# Fitting an Antibody to the Helices of Glutaredoxin-Related Protein 5

A helical surface that mixes nonpolar side chains with amides and carboxylates poses a double problem. A binder must shield the nonpolar patches while compensating each polar group it covers for the water it displaces. Here the surface belongs to an arthropod mitochondrial glutaredoxin-related protein 5, and the binder is an antibody Fv.

Target sequence: MALKSGLSMAYKSLMRPSVVSQTRLYCRPLSAVATDEMKSKIDKLVANKKVVIFMKGDPQQPRCGFSNAVVQVLRMHGVDYDAHDVLSSEELRKGIKEYTSWPTIPQVFMNGEFVGGCDILLEKHQNGELIDELQKIGIKSALLESELSKDSTDK

Starting Fv: VH: EVQLVQSGAEVKKPGESLKISCKGSGYDFLSYQVAWVRQMPGKGLEWMGMITPYFNFIRYSPSFQGQVTISADKSITTAYLQWSSLKASDTAMYYCARVTGILRSGFDYWGQGTLVTVSS VL: DIVMTQTPLSSPVTLGQPASISCRSSQSLVKRGGHIILSWLQQRPGQPPRLLIYKASNRFSGVPDRFSGSGAGTDFTLKISRVEAEDVGVYYCMQALQTPHTFGGGTKVEIK

This is the structural model for those sequences.
């Protein structure tokens, strides 16, 4: 669980040969390949904003606790993001899982790169990495100032 | 004032279940994580795991994964540590502590401890 | 897991004299952005631990200025400039950079 990374583009390049095989590389696209049309659609969606998520429901009405947690984390940081409800299209729901090779919803993208699902985002939030990652893409977290003011005398 | 108040000492037999509590007050309970720390008699501190009550997100030390259950009830600002079947080796002092996970590093307020004694 | 190694195990000190406690981590505790996720705790006899120092060098509220923390990377030091009777207890370093969070083995400070 903790070893999964957001390097989804590397997984989607399985058409290139592995480092160990030079003559017979068999690609098994069923588990790692979205349709070209769906892949193109998702490419556009994740490029439209600095932060993009795929969730169950929408930010005003999340349809599962994991999606709700991601929404609440992004709200705490004051992040402007696009959200796409995978319950509105089973093709999209299956396509995003294949696109990232990640089995669950929600899924979070930053600057077009997959960074993880709920558990990974929560871990980054709790350990402060999310503040740093947002800063790398030009987003100043609302929590940065708030956390710098919190100490034993706060509240 | 910030306070973490734990349930009282327990004397148990091997095989019995137990749930001990840690009630936070004087602060916004949902803004902080709660950790559980074991101290065996005459020994040092061991981090057992923590919960982020806002998200009901729980992390366990590998040494305690599957051995205990951590939970919280947001409505009464209380975290819990729970065993389904106690062993004599569970005899220890158990502390809860408040943690903020973002830019702060440390357990800034501690409960008074709950002594658990498990003997046949 | 990040291993935290404390020395000495025991530090008997004459009242009014300084004490110095060392903590070494098995890997850097510097988070991206320069923060050092290292704390020092004090546990007086019969009491729960309490926070003394966070982020390697910041004193927690109410902690006397005779306590100071320093260090970077993997080597950290807690100093007590003038030990008082109330400083008797066990001192722990702790990292919260990654889970599982881990403690040093403790250093007992006692009066000679």
């Amino acid at each position: 669980m903790a070893l999964k990374s957001g390097l989804s583009m590397a997984y989607k390049s399985l058409m290139r040969p592995s480092v160990v095989s030079q003559t017979r590389l068999y690609c098994r696209p069923l588990s790692a390949v979205a349709t070209d049309e769906m892949k193109s659609k998702i490419d556009k969606l994740v490029a439209n904003k600095k932060v993009v998520i795929f969730m169950k429901g929408d930010p005003q009405q999340p349809r599962c606790g994991f999606s709700n947690a991601v929404v609440q984390v992004l709200r705490m940081h004051g992040v402007d993001y696009d959200a796409h409800d995978v319950l509105s299209s089973e093709e999209l729901r299956k396509g995003i899982k294949e696109y990232t090779s990640w089995p669950t919803i929600p899924q979070v993208f930053m600057n077009g790169e997959f960074v993880g699902g709920c558990d990974i985002l929560l871990e980054k939030h709790q350990n402060g990495e999310l503040i740093d990652e947002l800063q790398k893409i030009g987003i100043k977290s609302a929590l940065l100032e708030s956390e710098l003011s919190k100490d034993s005398t706060d509240k | 004032e910030v306070q973490l108040v734990q349930s009282g000492a327990e004397v148990k037999k091997p095989g019995e279940s137990l749930k001990i509590s840690c009630k936070g007050s004087g602060y916004d309970f949902l803004s902080y994580q709660v950790a559980w720390v074991r101290q065996m008699p005459g020994k040092g501190l061991e981090w057992m795991g923590m919960i982020t009550p806002y998200f009901n997100f729980i992390r366990y030390s590998p040494s305690f994964q599957g051995q205990v259950t951590i939970s919280a009830d947001k409505s009464i600002t209380t975290a819990y540590l729970q065993w389904s079947s106690l062993k004599a080796s569970d005899t220890a002092m158990y502390y809860c502590a408040r943690v903020t996970g973002i830019l702060r590093s440390g357990f800034d307020y501690w409960g008074q401890g709950t002594l658990v004694t498990v003997s046949s | 897991d990040i291993v935290m190694t404390q020395t000495p195990l025991s530090s008997p000190v004459t009242l009014g004299q300084p004490a110095s406690i060392s903590c070494r981590s098995s890997q850097s505790l510097v988070k991206r952005g320069g923060h050092i996720i290292l704390s020092w705790l004090q546990q007086r006899p019969g009491q729960p631990p309490r926070l003394l120092i966070y982020k390697a060098s910041n004193r927690f509220s109410g902690v006397p200025d005779r306590f100071s923390g320093s260090g970077a990377g993997t080597d950290f030091t807690l100093k007590i400039s003038r030990v008082e009777a109330e400083d008797v207890g066990v001192y722990y370093c702790m990292q919260a950079l990654q889970t599982p969070h881990t403690f040093g083995g403790g250093t007992k400070v006692e009066i000679k």

Every structure and binding outcome here is computed, not measured. Numbering is sequential along each chain. Antibody residues are labelled heavy or light, and each round applies its swaps to the baseline, the best design so far.

## Round 1: heavy Y32F

Heavy Y32F sends predicted affinity down and is set aside. This CDR-H1 tyrosine only grazes target K150, yet removing its hydroxyl leaves no reliable pose. So marginal a contact does not explain the loss.

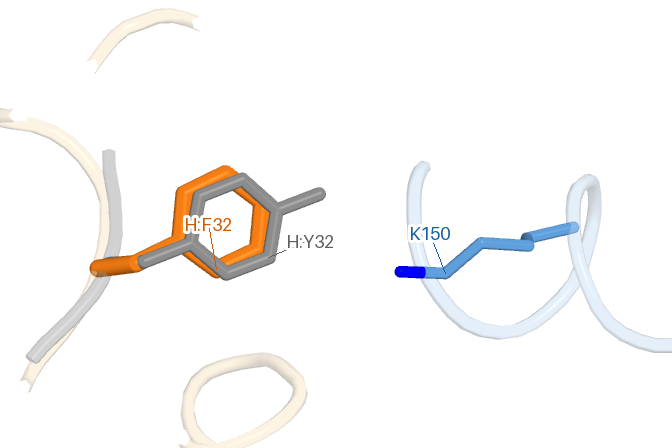
Heavy Y32F beside target K150, with the old side chain gray, the new one orange and the target blue. Here and below, any dashes link polar atoms that lie close in one sampled model; a bond that most other predictions lack is treated as absent in the text.

## Round 2: heavy S105R

Heavy S105R is a large gain for predicted binding and enters the baseline. The CDR-H3 serine has no lasting partner, whereas arginine hydrogen-bonds to the backbone of target Q126 and rests against N127. Its reach probably helps secure the loop.

Elsewhere, the heavy L103 backbone gains a hydrogen bond to target E147. Salt bridges also form from heavy R104 to target D154 and from light K31 to target D132.

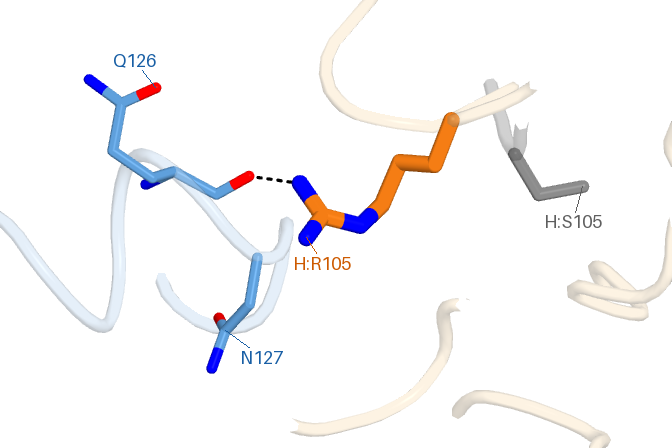
Heavy S105R with target Q126 and N127.

## Round 3: heavy L103P and light Y54D

With heavy L103P and light Y54D, the binder is predicted to be much looser than the baseline, so neither is kept. The leucine lies against target I131 and E147, its backbone hydrogen-bonding to the latter, while the framework tyrosine hydrogen-bonds to target D154. The variant cannot be placed with confidence. Proline may distort the loop and aspartate may repel target D154, but their effects cannot be separated.

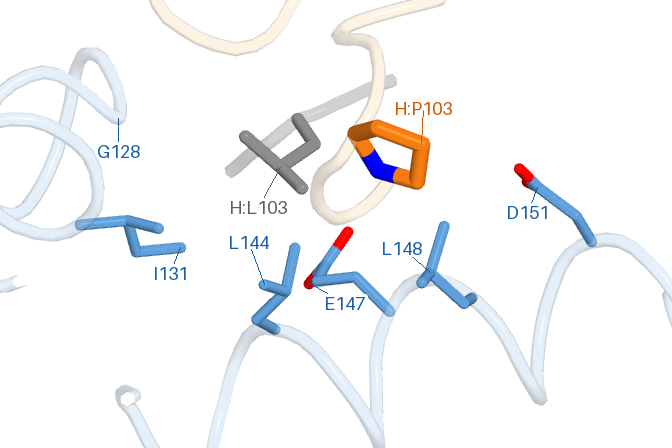
Heavy L103P laid onto the earlier pose, near target I131, L144, E147 and L148.

## Round 4: heavy F57M and heavy R105H

In this binder, heavy F57M with heavy R105H sharply reduces predicted binding, and the baseline stands. The phenylalanine spans target D119, L122, E123 and Q126, and the arginine reaches target Q126 and N127. No dependable pose emerges for their replacements. Losing the flat ring, the long cation or both could be responsible.

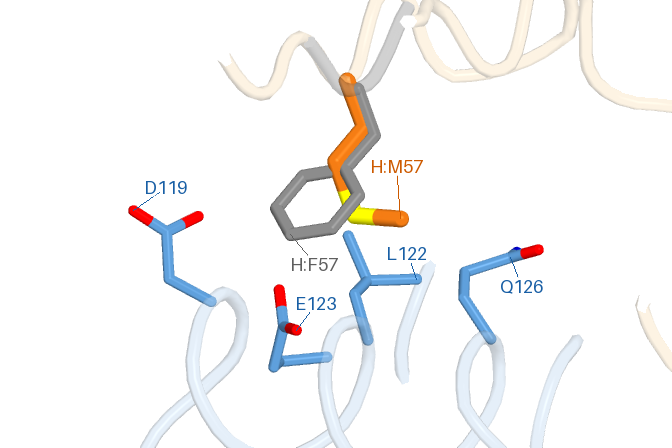
Heavy F57M laid onto the earlier pose, with target D119, L122, E123 and Q126.

## Round 5: heavy F55Y

Variant heavy F55Y, modelled against the target, shows a large loss in affinity and is dropped. This CDR-H2 phenylalanine occupies a mostly nonpolar patch formed by target A69, Q72, V73, M76 and L122. The tyrosine's placement is uncertain, but burying a hydroxyl there would plausibly be costly.

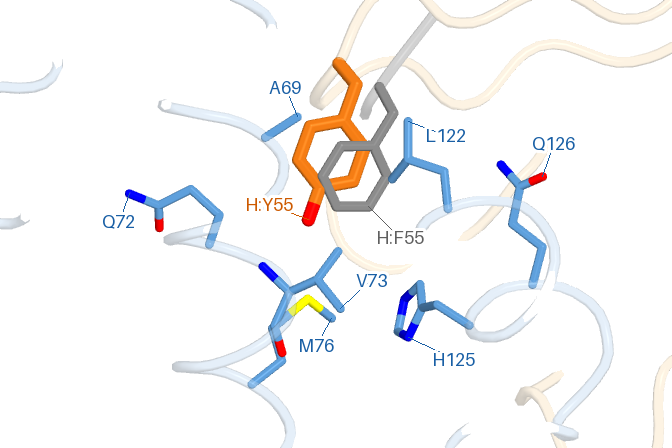
Heavy F55Y among target A69, Q72, V73, M76 and L122.

## Round 6: heavy T100N and light K31S

Computationally, the binder carrying heavy T100N and light K31S binds more favorably than the baseline, and both swaps are carried forward. In CDR-H3, asparagine brushes target E147 where threonine has no stable contact. In CDR-L1, serine merely skims target D132, giving up lysine's salt bridge to it and its packing and hydrogen bond at target G128.

The pose shifts. Heavy Y32 now packs against and hydrogen-bonds to target E147, and heavy Q33 settles against target Q126. Heavy T52 loses packing against target Q126, heavy F57 leaves target D119, and the heavy I102 backbone loses its bond to target E147. The gain may come from this reseating, and neither swap can be credited alone.

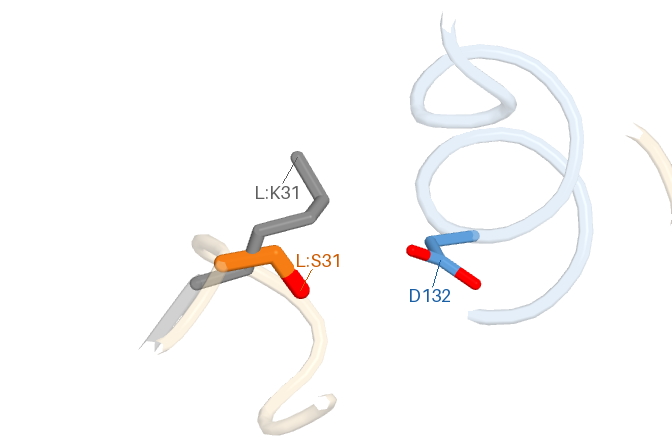
Light K31S beside target D132, with the old binder laid onto the new pose.

## Round 7: heavy F55N

Heavy F55N sends predicted affinity steeply down and is rejected. The small amide keeps no steady hold on the patch that phenylalanine covers, suggesting that nonpolar bulk matters here. The binder shifts, and heavy G101 and R104 gain hydrogen bonds to the target G128 backbone. Meanwhile, heavy Y54 loses its bond to target Q72, and target Q126 loses its bond from heavy T52 and its packing with heavy F57.

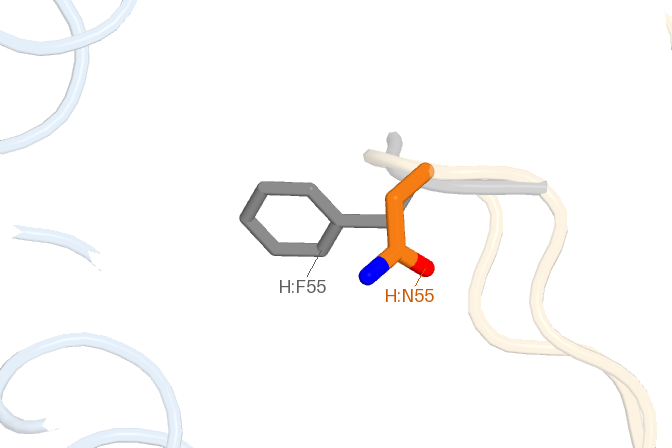
Heavy F55N, with the old binder laid onto the new pose and no target residue near enough to draw.

## Round 8: heavy F57V

Heavy F57V is predicted to be binding-neutral, and the baseline keeps phenylalanine. The ring presses on target L122 and Q126, which valine scarcely reaches. Heavy M50 also leaves target Q126, and heavy R59 loses its salt bridge to target E123. These contacts appear dispensable in this pose.

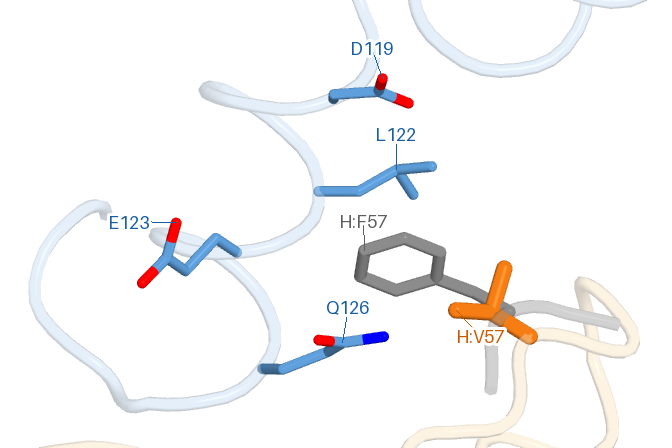
Heavy F57V with target D119, L122, E123 and Q126.

## Round 9: heavy I102L and heavy R104G

With heavy I102L and heavy R104G, the binder is expected to be looser than the baseline, and both are discarded. Leucine retains isoleucine's contacts with target I131 and L143 but misses L144 and E147. Glycine forfeits arginine's salt bridge to target D132, hydrogen bond to the N127 backbone and packing against G128.

Heavy Q33, T52 and F57 also lose contacts with target Q126. New links from heavy R59 to target D119, and from light S31 and R32 to target E129, apparently fail to compensate.

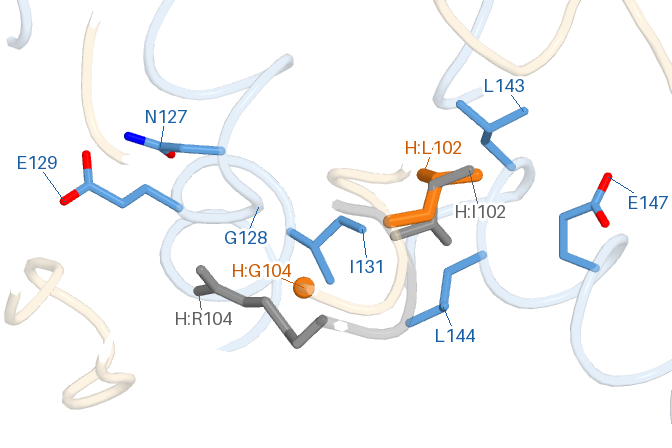
Heavy I102L and R104G with target N127, G128, I131, L143, L144 and E147.

## Round 10: heavy F55W

In this binder, heavy F55W reduces predicted binding and is not retained. Tryptophan still covers target A69, V73 and L122 and adds H125, but gives up Q72 and M76. The penalty is milder than for tyrosine or asparagine, consistent with a patch that prefers a nonpolar ring and also selects for shape.

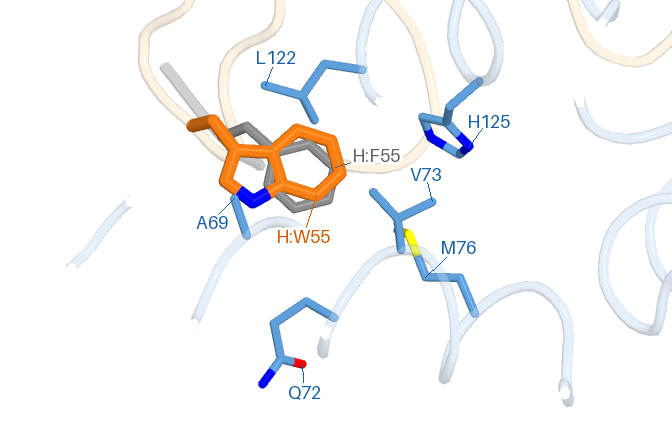
Heavy F55W among target A69, Q72, V73, M76, L122 and H125.

## Round 11: heavy R105H

Variant heavy R105H, modelled against the target, shows a large loss in affinity, so arginine stays. In the current pose it forms a salt bridge with target D151, while the histidine variant has no trustworthy pose. Shorter and mostly neutral, histidine probably cannot sustain that pairing. This swap might also account for round 4, although the baseline there differs.

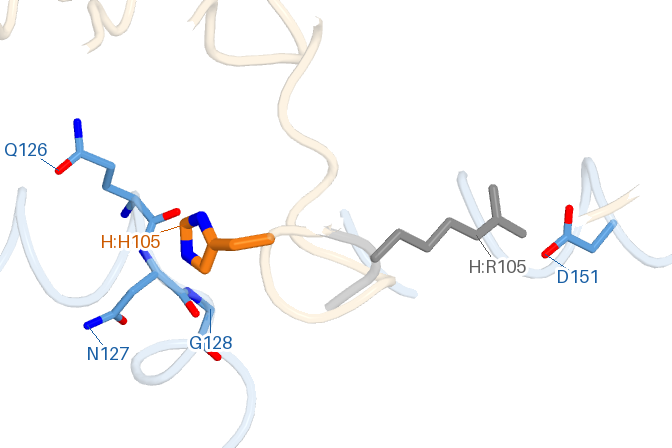
Heavy R105H laid onto the earlier pose, with target Q126, N127, G128 and D151.

## Round 12: heavy L103N

Computationally, the binder carrying heavy L103N binds far less favorably than the baseline and is set aside. Leucine nestles against target E147 and L148, whereas the variant's position is unresolved. Asparagine is similar in size but polar, so lost hydrophobic packing is a likely cause.

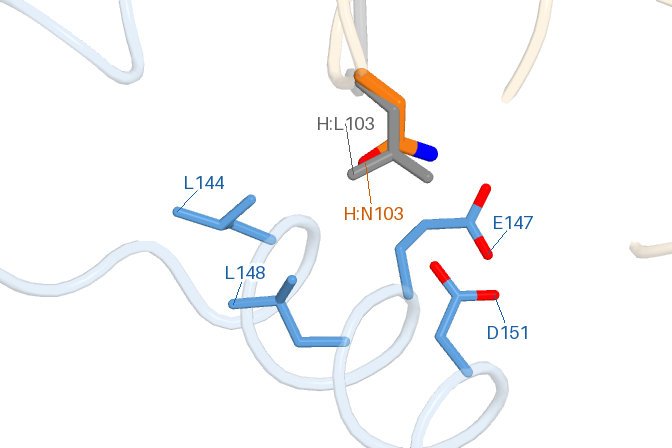
Heavy L103N laid onto the earlier pose, with target L144, E147, L148 and D151.

## Round 13: heavy M50Y

Heavy M50Y leaves predicted affinity about level and is not adopted. In CDR-H2, methionine's packing against target Q126 gives way to a hydrogen bond from tyrosine. Heavy T52 gains packing against that glutamine and heavy R104 bonds to the target G128 backbone, while heavy Y32 loses packing against target E147. The exchanges seem to cancel.

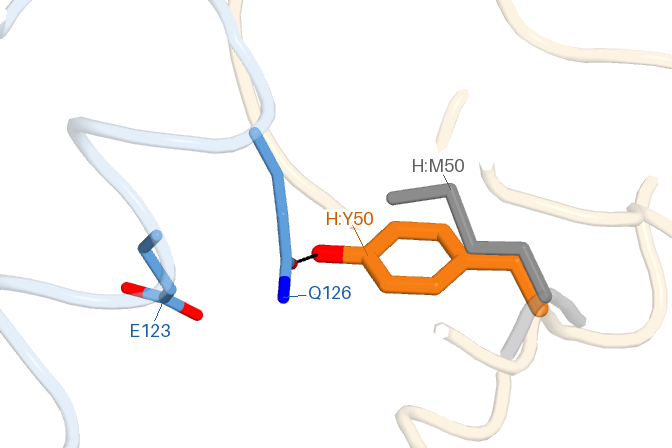
Heavy M50Y with target E123 and Q126.

## Round 14: heavy I102L

Heavy I102L alone is a loss for predicted binding, and isoleucine remains. As in round 9, leucine touches target I131 and L143 but no longer L144 or E147. Since the two side chains are isomers, the position of the branch probably determines the fit.

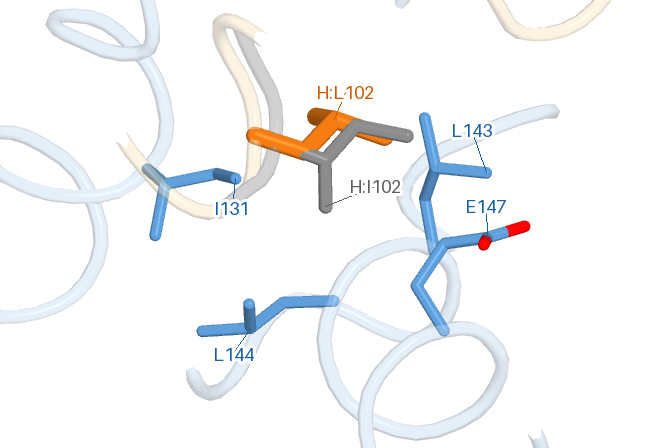
Heavy I102L with target I131, L143, L144 and E147.

## Round 15: heavy T52N

With heavy T52N, the binder is predicted to be tighter than the baseline and replaces it. Like threonine, this CDR-H2 asparagine hydrogen-bonds to target Q126, but it also packs against it, perhaps because the amide reaches farther. Heavy F57 regains target D119, heavy M50 leaves target Q126, and the hydrogen bond from heavy R104 moves from the backbone of target N127 to that of G128.

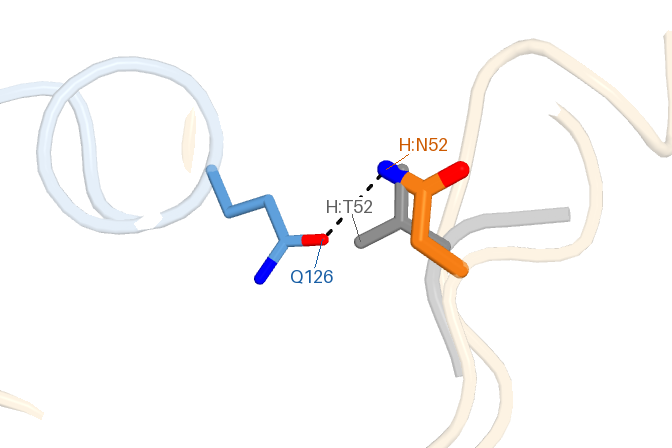
Heavy T52N beside target Q126.

## The design with heavy T52N, T100N and S105R and light K31S

The round 15 variant is the best of the series. Its modelled interface is confident, and its predicted binding is far better than that of the starting Fv.

Final Fv: VH: EVQLVQSGAEVKKPGESLKISCKGSGYDFLSYQVAWVRQMPGKGLEWMGMINPYFNFIRYSPSFQGQVTISADKSITTAYLQWSSLKASDTAMYYCARVNGILRRGFDYWGQGTLVTVSS VL: DIVMTQTPLSSPVTLGQPASISCRSSQSLVSRGGHIILSWLQQRPGQPPRLLIYKASNRFSGVPDRFSGSGAGTDFTLKISRVEAEDVGVYYCMQALQTPHTFGGGTKVEIK

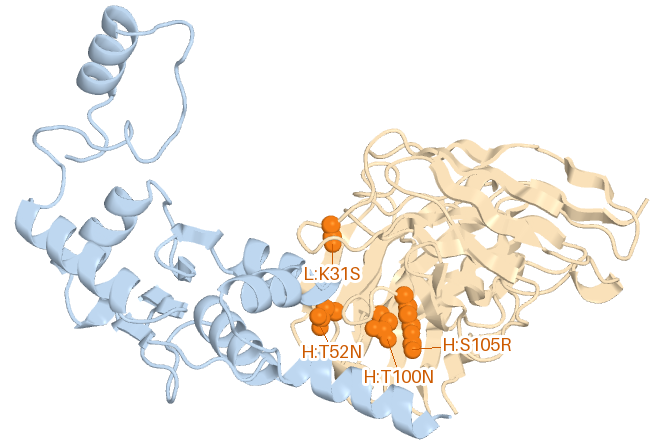
The whole final complex, with the target pale blue, the binder pale orange and the side chains that differ from the start as orange spheres.

## What this target wants

The predictions favor closely fitted nonpolar anchors. Phenylalanine suits heavy 55, against target A69, Q72, V73, M76 and L122. Isoleucine suits heavy 102, against target I131, L143, L144 and E147, and leucine suits heavy 103, against target E147 and L148.

Around these anchors, they favor polar groups that reach a partner: asparagine at heavy 52 for target Q126, tyrosine at heavy 32 for target E147, and arginine at heavy 105 for target D151. Heavy R59, heavy R104 and light R32 meet further target carboxylates, though no round isolates their worth. Heavy N100 and light S31 are supported only as a pair.

Heavy 50 tolerates tyrosine and heavy 57 tolerates valine. The changes to avoid, on these predictions, are adding polarity to an anchor, altering its bulk or branching, removing the hydroxyl at heavy 32, and trading the long cation at heavy 105 for a short, largely neutral side chain.